Target, the cobalamin biosynthesis protein CbiX: MAAPYIILLAHGSRDPQWKVPFERLHEQLSARHENVALAYWELTEPSLEQIVASVQAQGVTHCKVLPLFFSQGKHLREDLPAQIESLEQRHGLTLELLPPVGEHPSFAGFMELLISELISKEVAVP

Starting nanobody: EVQLVESGGGLVQAGGSLRLSCVASGITVSRSSLAWYRQPPGNERDWVATIQRSLTVYADSVKGRFTVSRDNAKNTLYLQMNSLEPEDTATYYCWDYSNEIWGQGTLVTVSS

The predicted pose of the binder on its target:
Amino acid sequence: MAAPYIILLAHGSRDPQWKVPFERLHEQLSARHENVALAYWELTEPSLEQIVASVQAQGVTHCKVLPLFFSQGKHLREDLPAQIESLEQRHGLTLELLPPVGEHPSFAGFMELLISELISKEVAVP
Amino acid sequence: EVQLVESGGGLVQAGGSLRLSCVASGITVSRSSLAWYRQPPGNERDWVATIQRSLTVYADSVKGRFTVSRDNAKNTLYLQMNSLEPEDTATYYCWDYSNEIWGQGTLVTVSS
Repeated sequence: MAAPYIILLAHGSRDPQWKVPFERLHEQLSARHENVALAYWELTEPSLEQIVASVQAQGVTHCKVLPLFFSQGKHLREDLPAQIESLEQRHGLTLELLPPVGEHPSFAGFMELLISELISKEVAVP
Repeated sequence: EVQLVESGGGLVQAGGSLRLSCVASGITVSRSSLAWYRQPPGNERDWVATIQRSLTVYADSVKGRFTVSRDNAKNTLYLQMNSLEPEDTATYYCWDYSNEIWGQGTLVTVSS
């Protein structure tokens, strides 16, 4: 039984520079986790469908989709779940849509660590 | 310094095959997200394929005909192109997403 893939889903942009932070994040995560892929929802490649097709071809039956968004807008609430259902039907696998990363409880914890680190740099020297 | 150097382009008849190489330095190919793009004469660069660790993803126009692979010992990315068509004529580029680096390109010409 193949392990589930985690698909990081970035929004996308026609600007190639927009992709760079997401590609660097994916590279860092992939250093410690084998089954992490990156897809773009709109405007650039690889698309979510292209990634799903490739992962399915490797025998994976369950993917988790993690949107790299701060919050849910109307587009995310309505269009993405419909697209997920369509992809599941067309490719014959389970795609579990997770809440956007900005809504995860750990996000506030991360922000607290970052803020504490920045403050500590300002007061670390006598 | 990160560098990507493509090679293996040339003139080939329709239906033929060609293998392109992208030799990398300053990055580790096995740990990088890399892509092949191509630029047909007088047109913009089009995405061809991406490799993310073991996952390979292809544009619809080349799916089934082109295969991406790598040789980690040589730190090299490959593009095997089969069943070539005149529409595949282009300069082919290797791209490193994380460092935003292109190679110099290698020209592939497919004649009828």

The site is largely helical. The target's Gln17 to Ala31 face the nanobody's CDR1 and CDR3, while CDR2 reaches from target Ser30 across the strand residue Leu38 to Pro46 and the helix carrying Gln50 to Gln58. Numbering is sequential, not by an antibody scheme.

All structures and binding outcomes here are computed, and none has been measured. Each round makes one change to the current lead, initially the starting nanobody.

## Round 1

Q: Good or bad for predicted binding: threonine in place of Arg53?

A: Neither, and the lead stays. This CDR2 arginine lies against target Ser30 and hydrogen-bonds to its backbone. Threonine also bonds to Ser30, so the long, charged side chain seems dispensable.

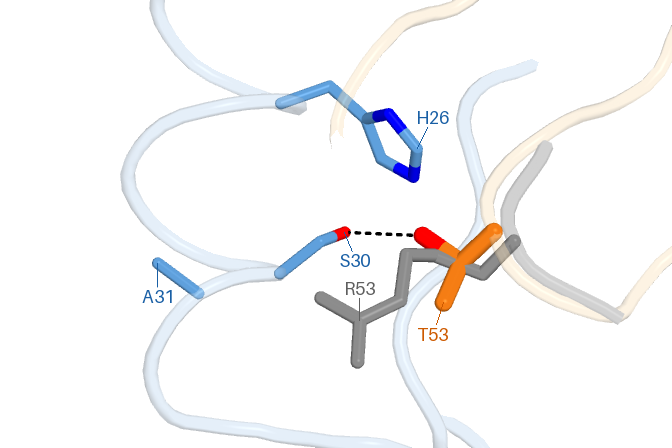
Arg53 (gray) changed to threonine (orange), with target His26, Ser30 and Ala31 (blue). Here and below, any dashes link polar atoms that lie close in one sampled model; only those that persist from model to model count as bonds in the text.

## Round 2

Q: What does tyrosine in place of Gln52 do to the modelled interaction?

A: It loosens it greatly and is dropped. In CDR2, glutamine rests against target His26 and Leu38 and hydrogen-bonds to the Leu38 backbone. The variant cannot be placed reliably; a rigid ring may be unable to reproduce the amide's fit.

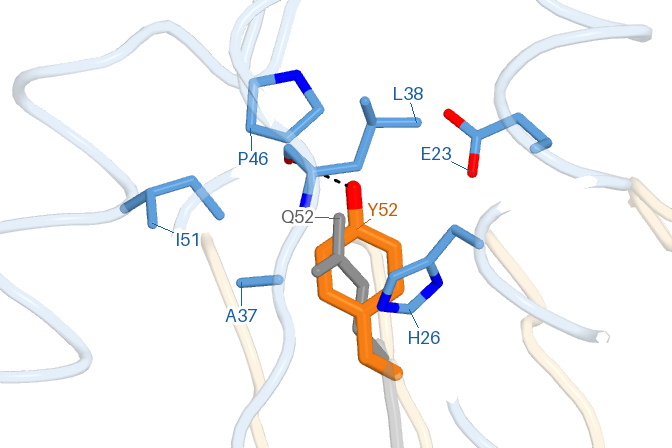
Tyrosine replacing Gln52, near target His26 and Leu38.

## Round 3

Q: Does phenylalanine in place of Leu55 damage the predicted interface?

A: Yes, binding likely suffers badly, so leucine stays. This CDR2 residue nestles against the target's Ile51, Ser54 and Val55. Phenylalanine yields no dependable model, suggesting that shape matters here as well as hydrophobicity.

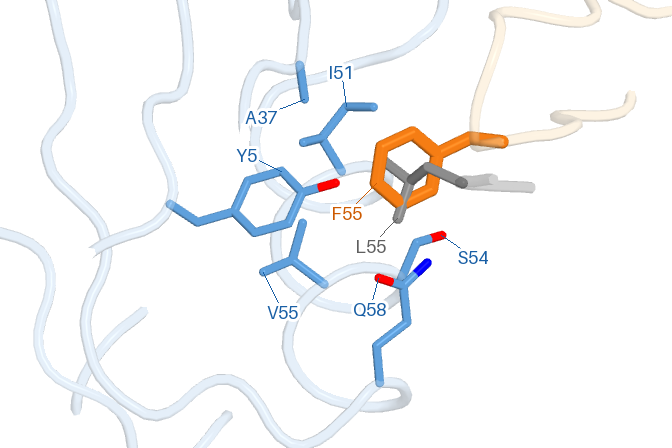
Phenylalanine replacing Leu55, near target Ile51, Ser54 and Val55.

## Round 4

Q: With proline in place of Thr56, is the nanobody a poorer predicted binder?

A: No, a far better one, and it becomes the current lead. Both residues make a backbone hydrogen bond to target Ser54. Elsewhere, nanobody Ser33 gains a bond to target Glu23, and nanobody Val57 reaches target Ile51. Proline restricts the backbone and may hold CDR2 in a shape that suits the helix.

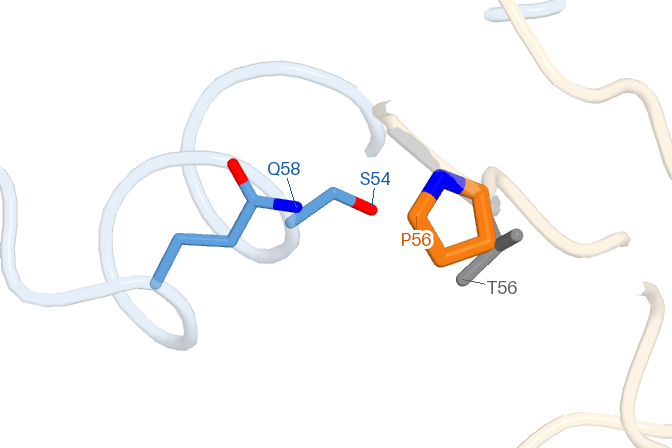
Proline replacing Thr56, near target Ser54 and Gln58.

## Round 5

Q: Is tryptophan in place of Gln52 expected to make the nanobody stick better?

A: No, predicted binding is far worse, and glutamine stays. No trustworthy arrangement emerges to compare with glutamine's contacts at target His26 and Leu38. As with tyrosine, the ring is probably too bulky for this spot.

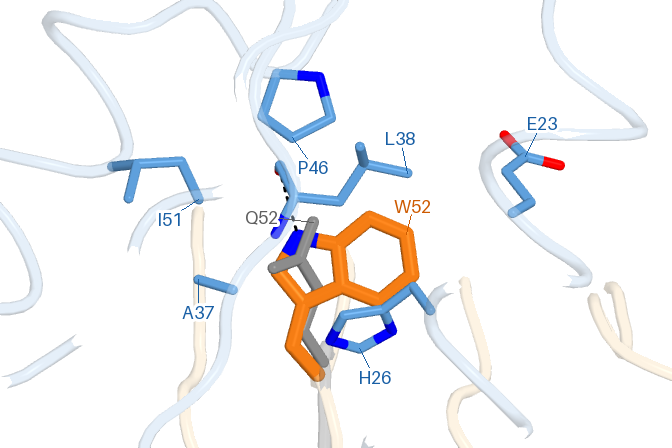
Tryptophan replacing Gln52, near target His26 and Leu38.

## Round 6

Q: Good or bad for modelled binding: arginine in place of Ser33?

A: Very bad, so it is discarded. In CDR1, serine hydrogen-bonds to target Glu23 and touches target Glu27, with a backbone bond there too. Arginine forms a salt bridge with Glu23 but loses Glu27. Opposite charge apparently cannot compensate for excess size.

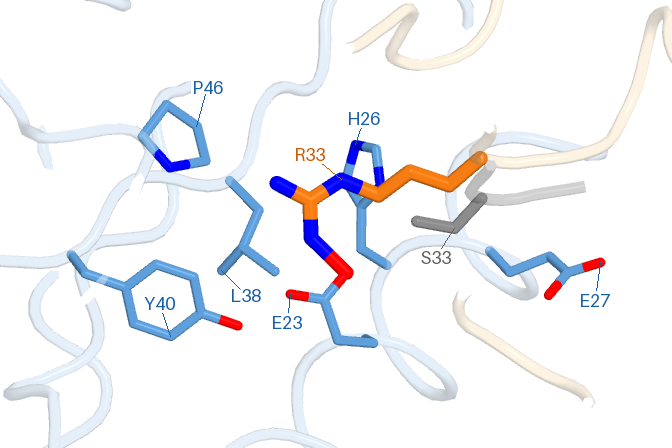
Arginine replacing Ser33, near target Glu23, His26 and Glu27.

## Round 7

Q: What does proline in place of Glu100 do to the computed interaction?

A: Nothing notable, and the lead stands. In the current lead, this CDR3 glutamate hydrogen-bonds to target Gln17, touches Val20 and forms a salt bridge with Arg24. Proline keeps only the Val20 contact, so the polar links appear to add little.

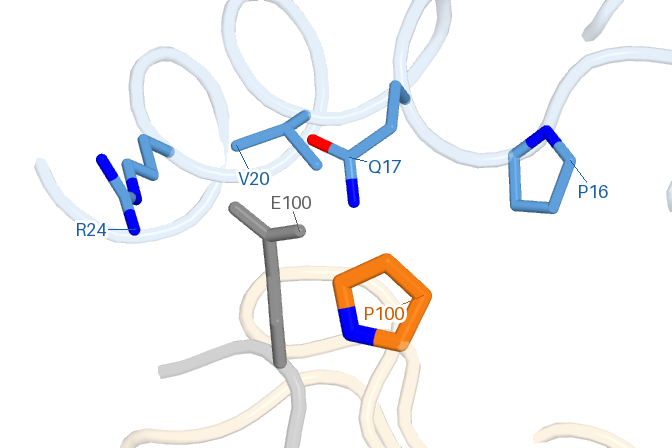
Proline replacing Glu100, near target Gln17, Val20 and Arg24.

## Round 8

Q: Does aspartate in place of the nanobody's Ser54 harm the predicted interface?

A: No, binding likely holds, though the change is not kept. Either CDR2 residue bonds to target Gln58 through the backbone, which probably explains why the side chain matters little.

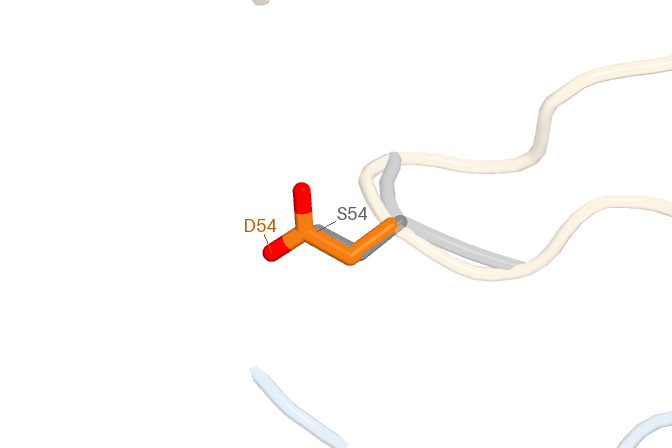
Aspartate replacing nanobody Ser54, with no target residue close enough to draw.

## Round 9

Q: Is the variant with asparagine in place of Glu100 a poorer predicted binder?

A: Yes, and it is set aside. Asparagine keeps the hydrogen bond to target Gln17 but loses Val20 and the Arg24 salt bridge. Since proline also lacks that bridge, lost charge alone is an unlikely explanation.

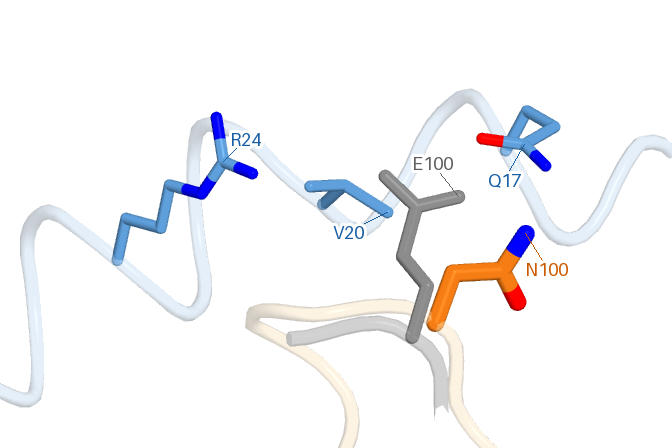
Asparagine replacing Glu100, near target Gln17, Val20 and Arg24.

## Round 10

Q: Does alanine in place of Glu100 improve the modelled grip?

A: No, it stays roughly where it was, and glutamate remains. Alanine only grazes target Gln17 and Val20, while nanobody Asn99 picks up a hydrogen bond to target Arg24, perhaps compensating. With so little contact tolerated, asparagine's setback has no clear explanation.

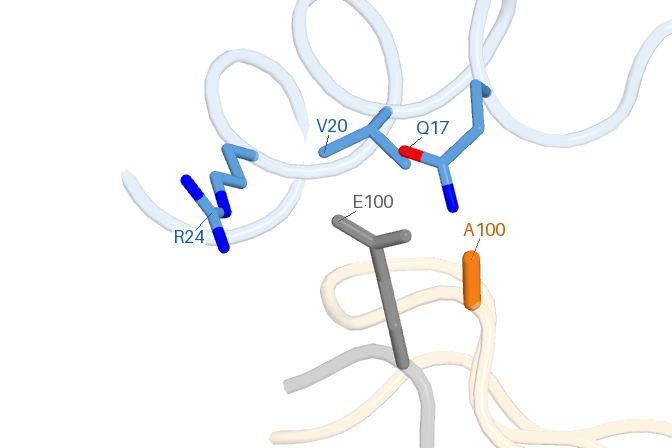
Alanine replacing Glu100, near target Gln17, Val20 and Arg24.

## Round 11

Q: Good or bad for computed binding: isoleucine in place of Arg31?

A: Neither, so the lead is unchanged. Both side chains merely brush target Glu27, suggesting that this CDR1 position is too peripheral for its charge to count.

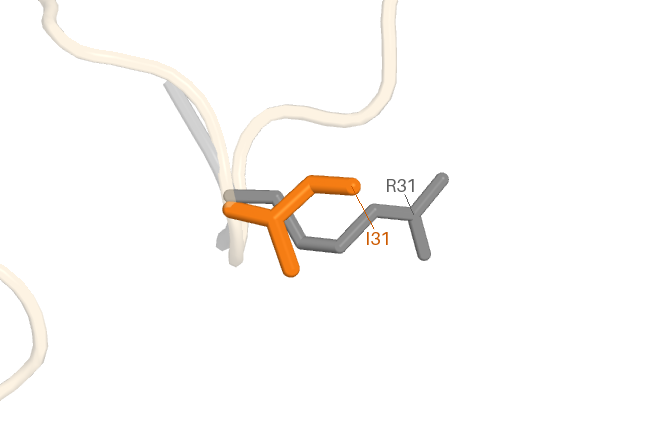
Isoleucine replacing Arg31, with no target residue close enough to draw.

## Round 12

Q: What does glutamine in place of Asp96 do to the predicted interaction?

A: The interaction holds, and the change is not adopted. This CDR3 aspartate sits near target Glu27, another negative charge. Glutamine swaps that pairing for a hydrogen bond, yet gains nothing evident; the contacts do not say why.

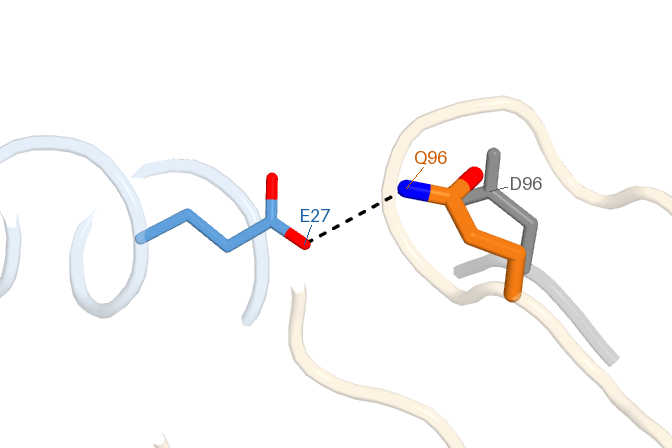
Glutamine replacing Asp96, near target Glu27.

## Round 13

Q: Does aspartate in place of Val57 damage the modelled interface?

A: Yes, binding likely suffers severely, so valine stays. This CDR2 valine sits against target Pro46, Gln50 and Ile51. The variant has no reliable binding arrangement, plausibly because covering a largely nonpolar patch with a charge is costly.

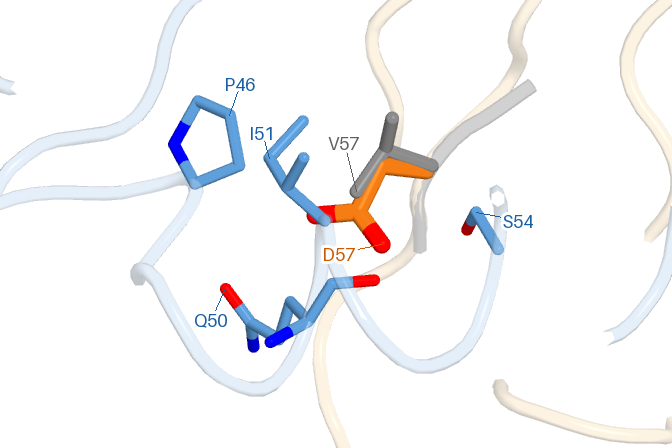
Aspartate replacing Val57, laid onto the earlier design's pose, near target Pro46, Gln50 and Ile51.

## Round 14

Q: Does proline in place of Ser33 make a poorer predicted binder?

A: Yes, and it is not kept. Proline still touches target Glu23 and Glu27, but serine's hydrogen bonds to them vanish. Lacking both a hydroxyl and a backbone NH, it has nothing to donate to these acids, which probably accounts for the decline.

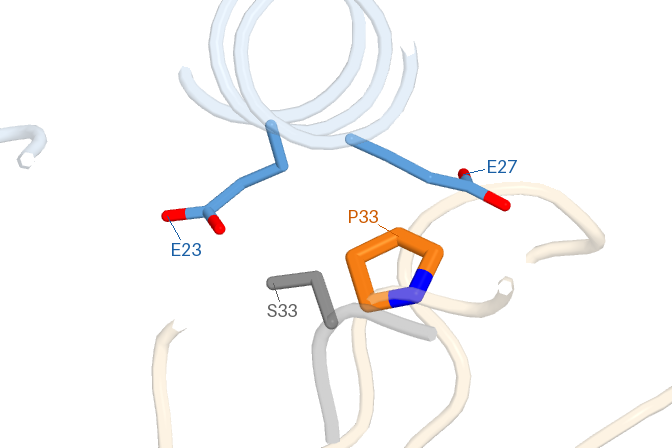
Proline replacing Ser33, near target Glu23 and Glu27.

## Round 15

Q: Would threonine in place of Leu55 be expected to strengthen binding?

A: No, predicted binding is much worse, and leucine remains. Leucine now covers target Ile51, Ser54, Val55 and Gln58, whereas threonine leaves the complex uncertain. It is probably too short and polar, and phenylalanine the wrong shape, for a patch that leucine fits.

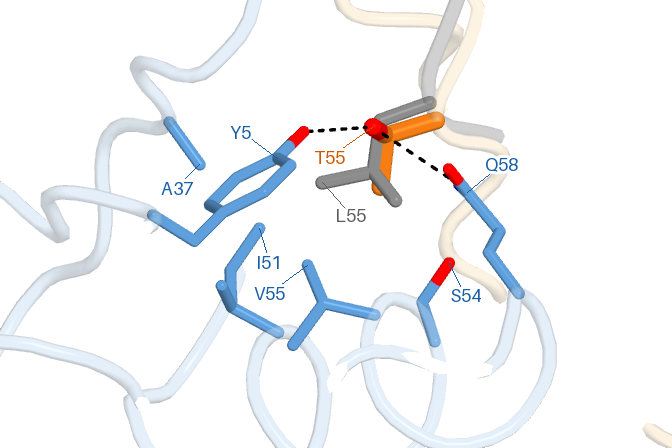
Threonine replacing Leu55, near target Ile51, Ser54, Val55 and Gln58.

## Round 16

Q: Good or bad for predicted binding: leucine in place of Ser33?

A: Very bad, and it is dropped. Leucine keeps the backbone bond to target Glu27 but presses on Glu23 without hydrogen-bonding, and nanobody Arg53 no longer rests against target Ser30. Nonpolar bulk seems ill-suited between these acids.

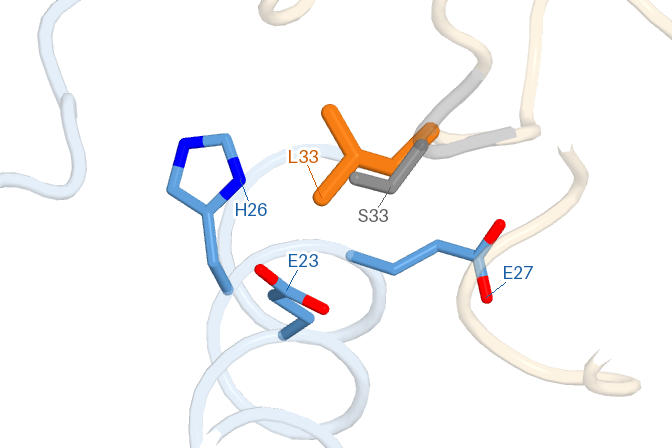
Leucine replacing Ser33, near target Glu23, His26 and Glu27.

## Round 17

Q: What does asparagine in place of Ser33 do to the modelled interaction?

A: It tightens it, giving a new lead that also carries Pro56. Asparagine preserves serine's links to target Glu23 and Glu27 and adds a hydrogen bond to target His26. Its compact amide seems to supply the bonding that proline and leucine lack, without arginine's length.

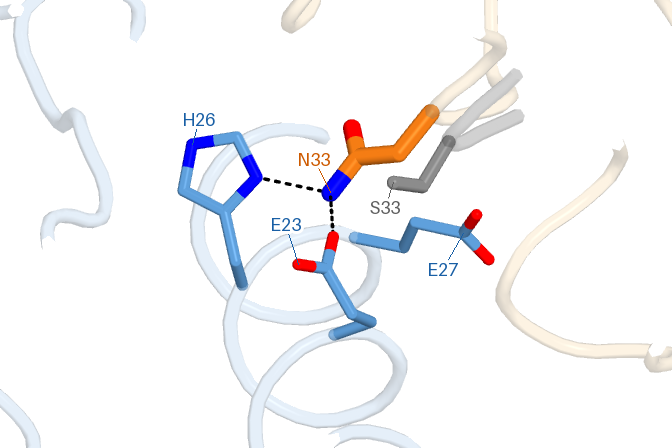
Asparagine replacing Ser33, near target Glu23, His26 and Glu27.

## Round 18

Q: Does glycine in place of Ala59 hurt the computed interface?

A: No, binding likely holds, and alanine is retained. Either CDR2 residue only skims target Gln50, so the methyl group probably contributes little.

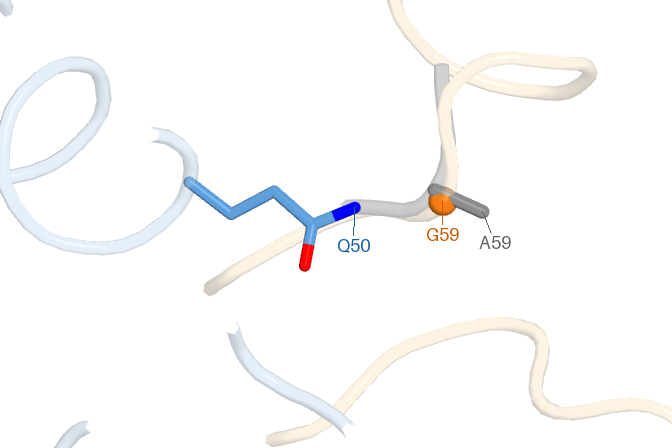
Glycine replacing Ala59, near target Gln50.

## What the predictions favor

The best design carries Asn33 and Pro56. It has a confidently modelled interface and is predicted to bind far better than the starting nanobody.

Final sequence: EVQLVESGGGLVQAGGSLRLSCVASGITVSRSNLAWYRQPPGNERDWVATIQRSLPVYADSVKGRFTVSRDNAKNTLYLQMNSLEPEDTATYYCWDYSNEIWGQGTLVTVSS

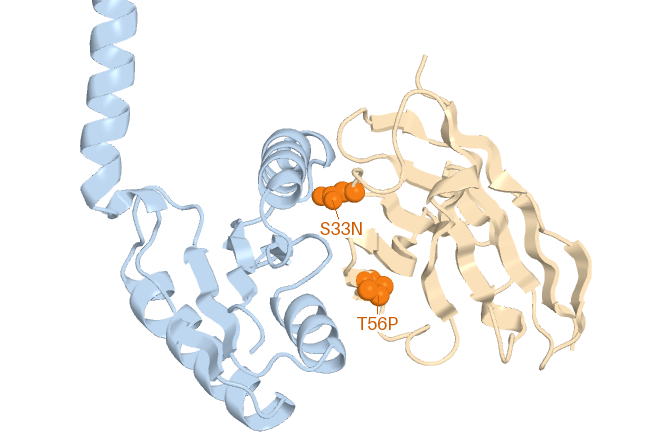
The final complex, with the target pale blue, the nanobody pale orange and the changed side chains as orange spheres.

The predictions favor a closely fitted CDR2: glutamine at 52 to bond with the target's Leu38 backbone, leucine at 55 and valine at 57 to cover the patch around target Ile51, and proline between them. In CDR1, position 33 does best with a compact, neutral hydrogen-bond donor, asparagine, meeting target Glu23, His26 and Glu27. Nanobody Trp47, Tyr97 and Ser98 also contact the target, but their importance is untested.

Nanobody positions 31, 53, 54, 59, 96 and 100 each accept a substitution without predicted gain, and Glu100 touches only target Val20 in the final model. The changes to avoid are large aromatic rings at 52, phenylalanine or threonine at 55, aspartate at 57, asparagine at 100, and arginine, leucine or proline at 33. Against this target, the models reward fit more than an added salt bridge.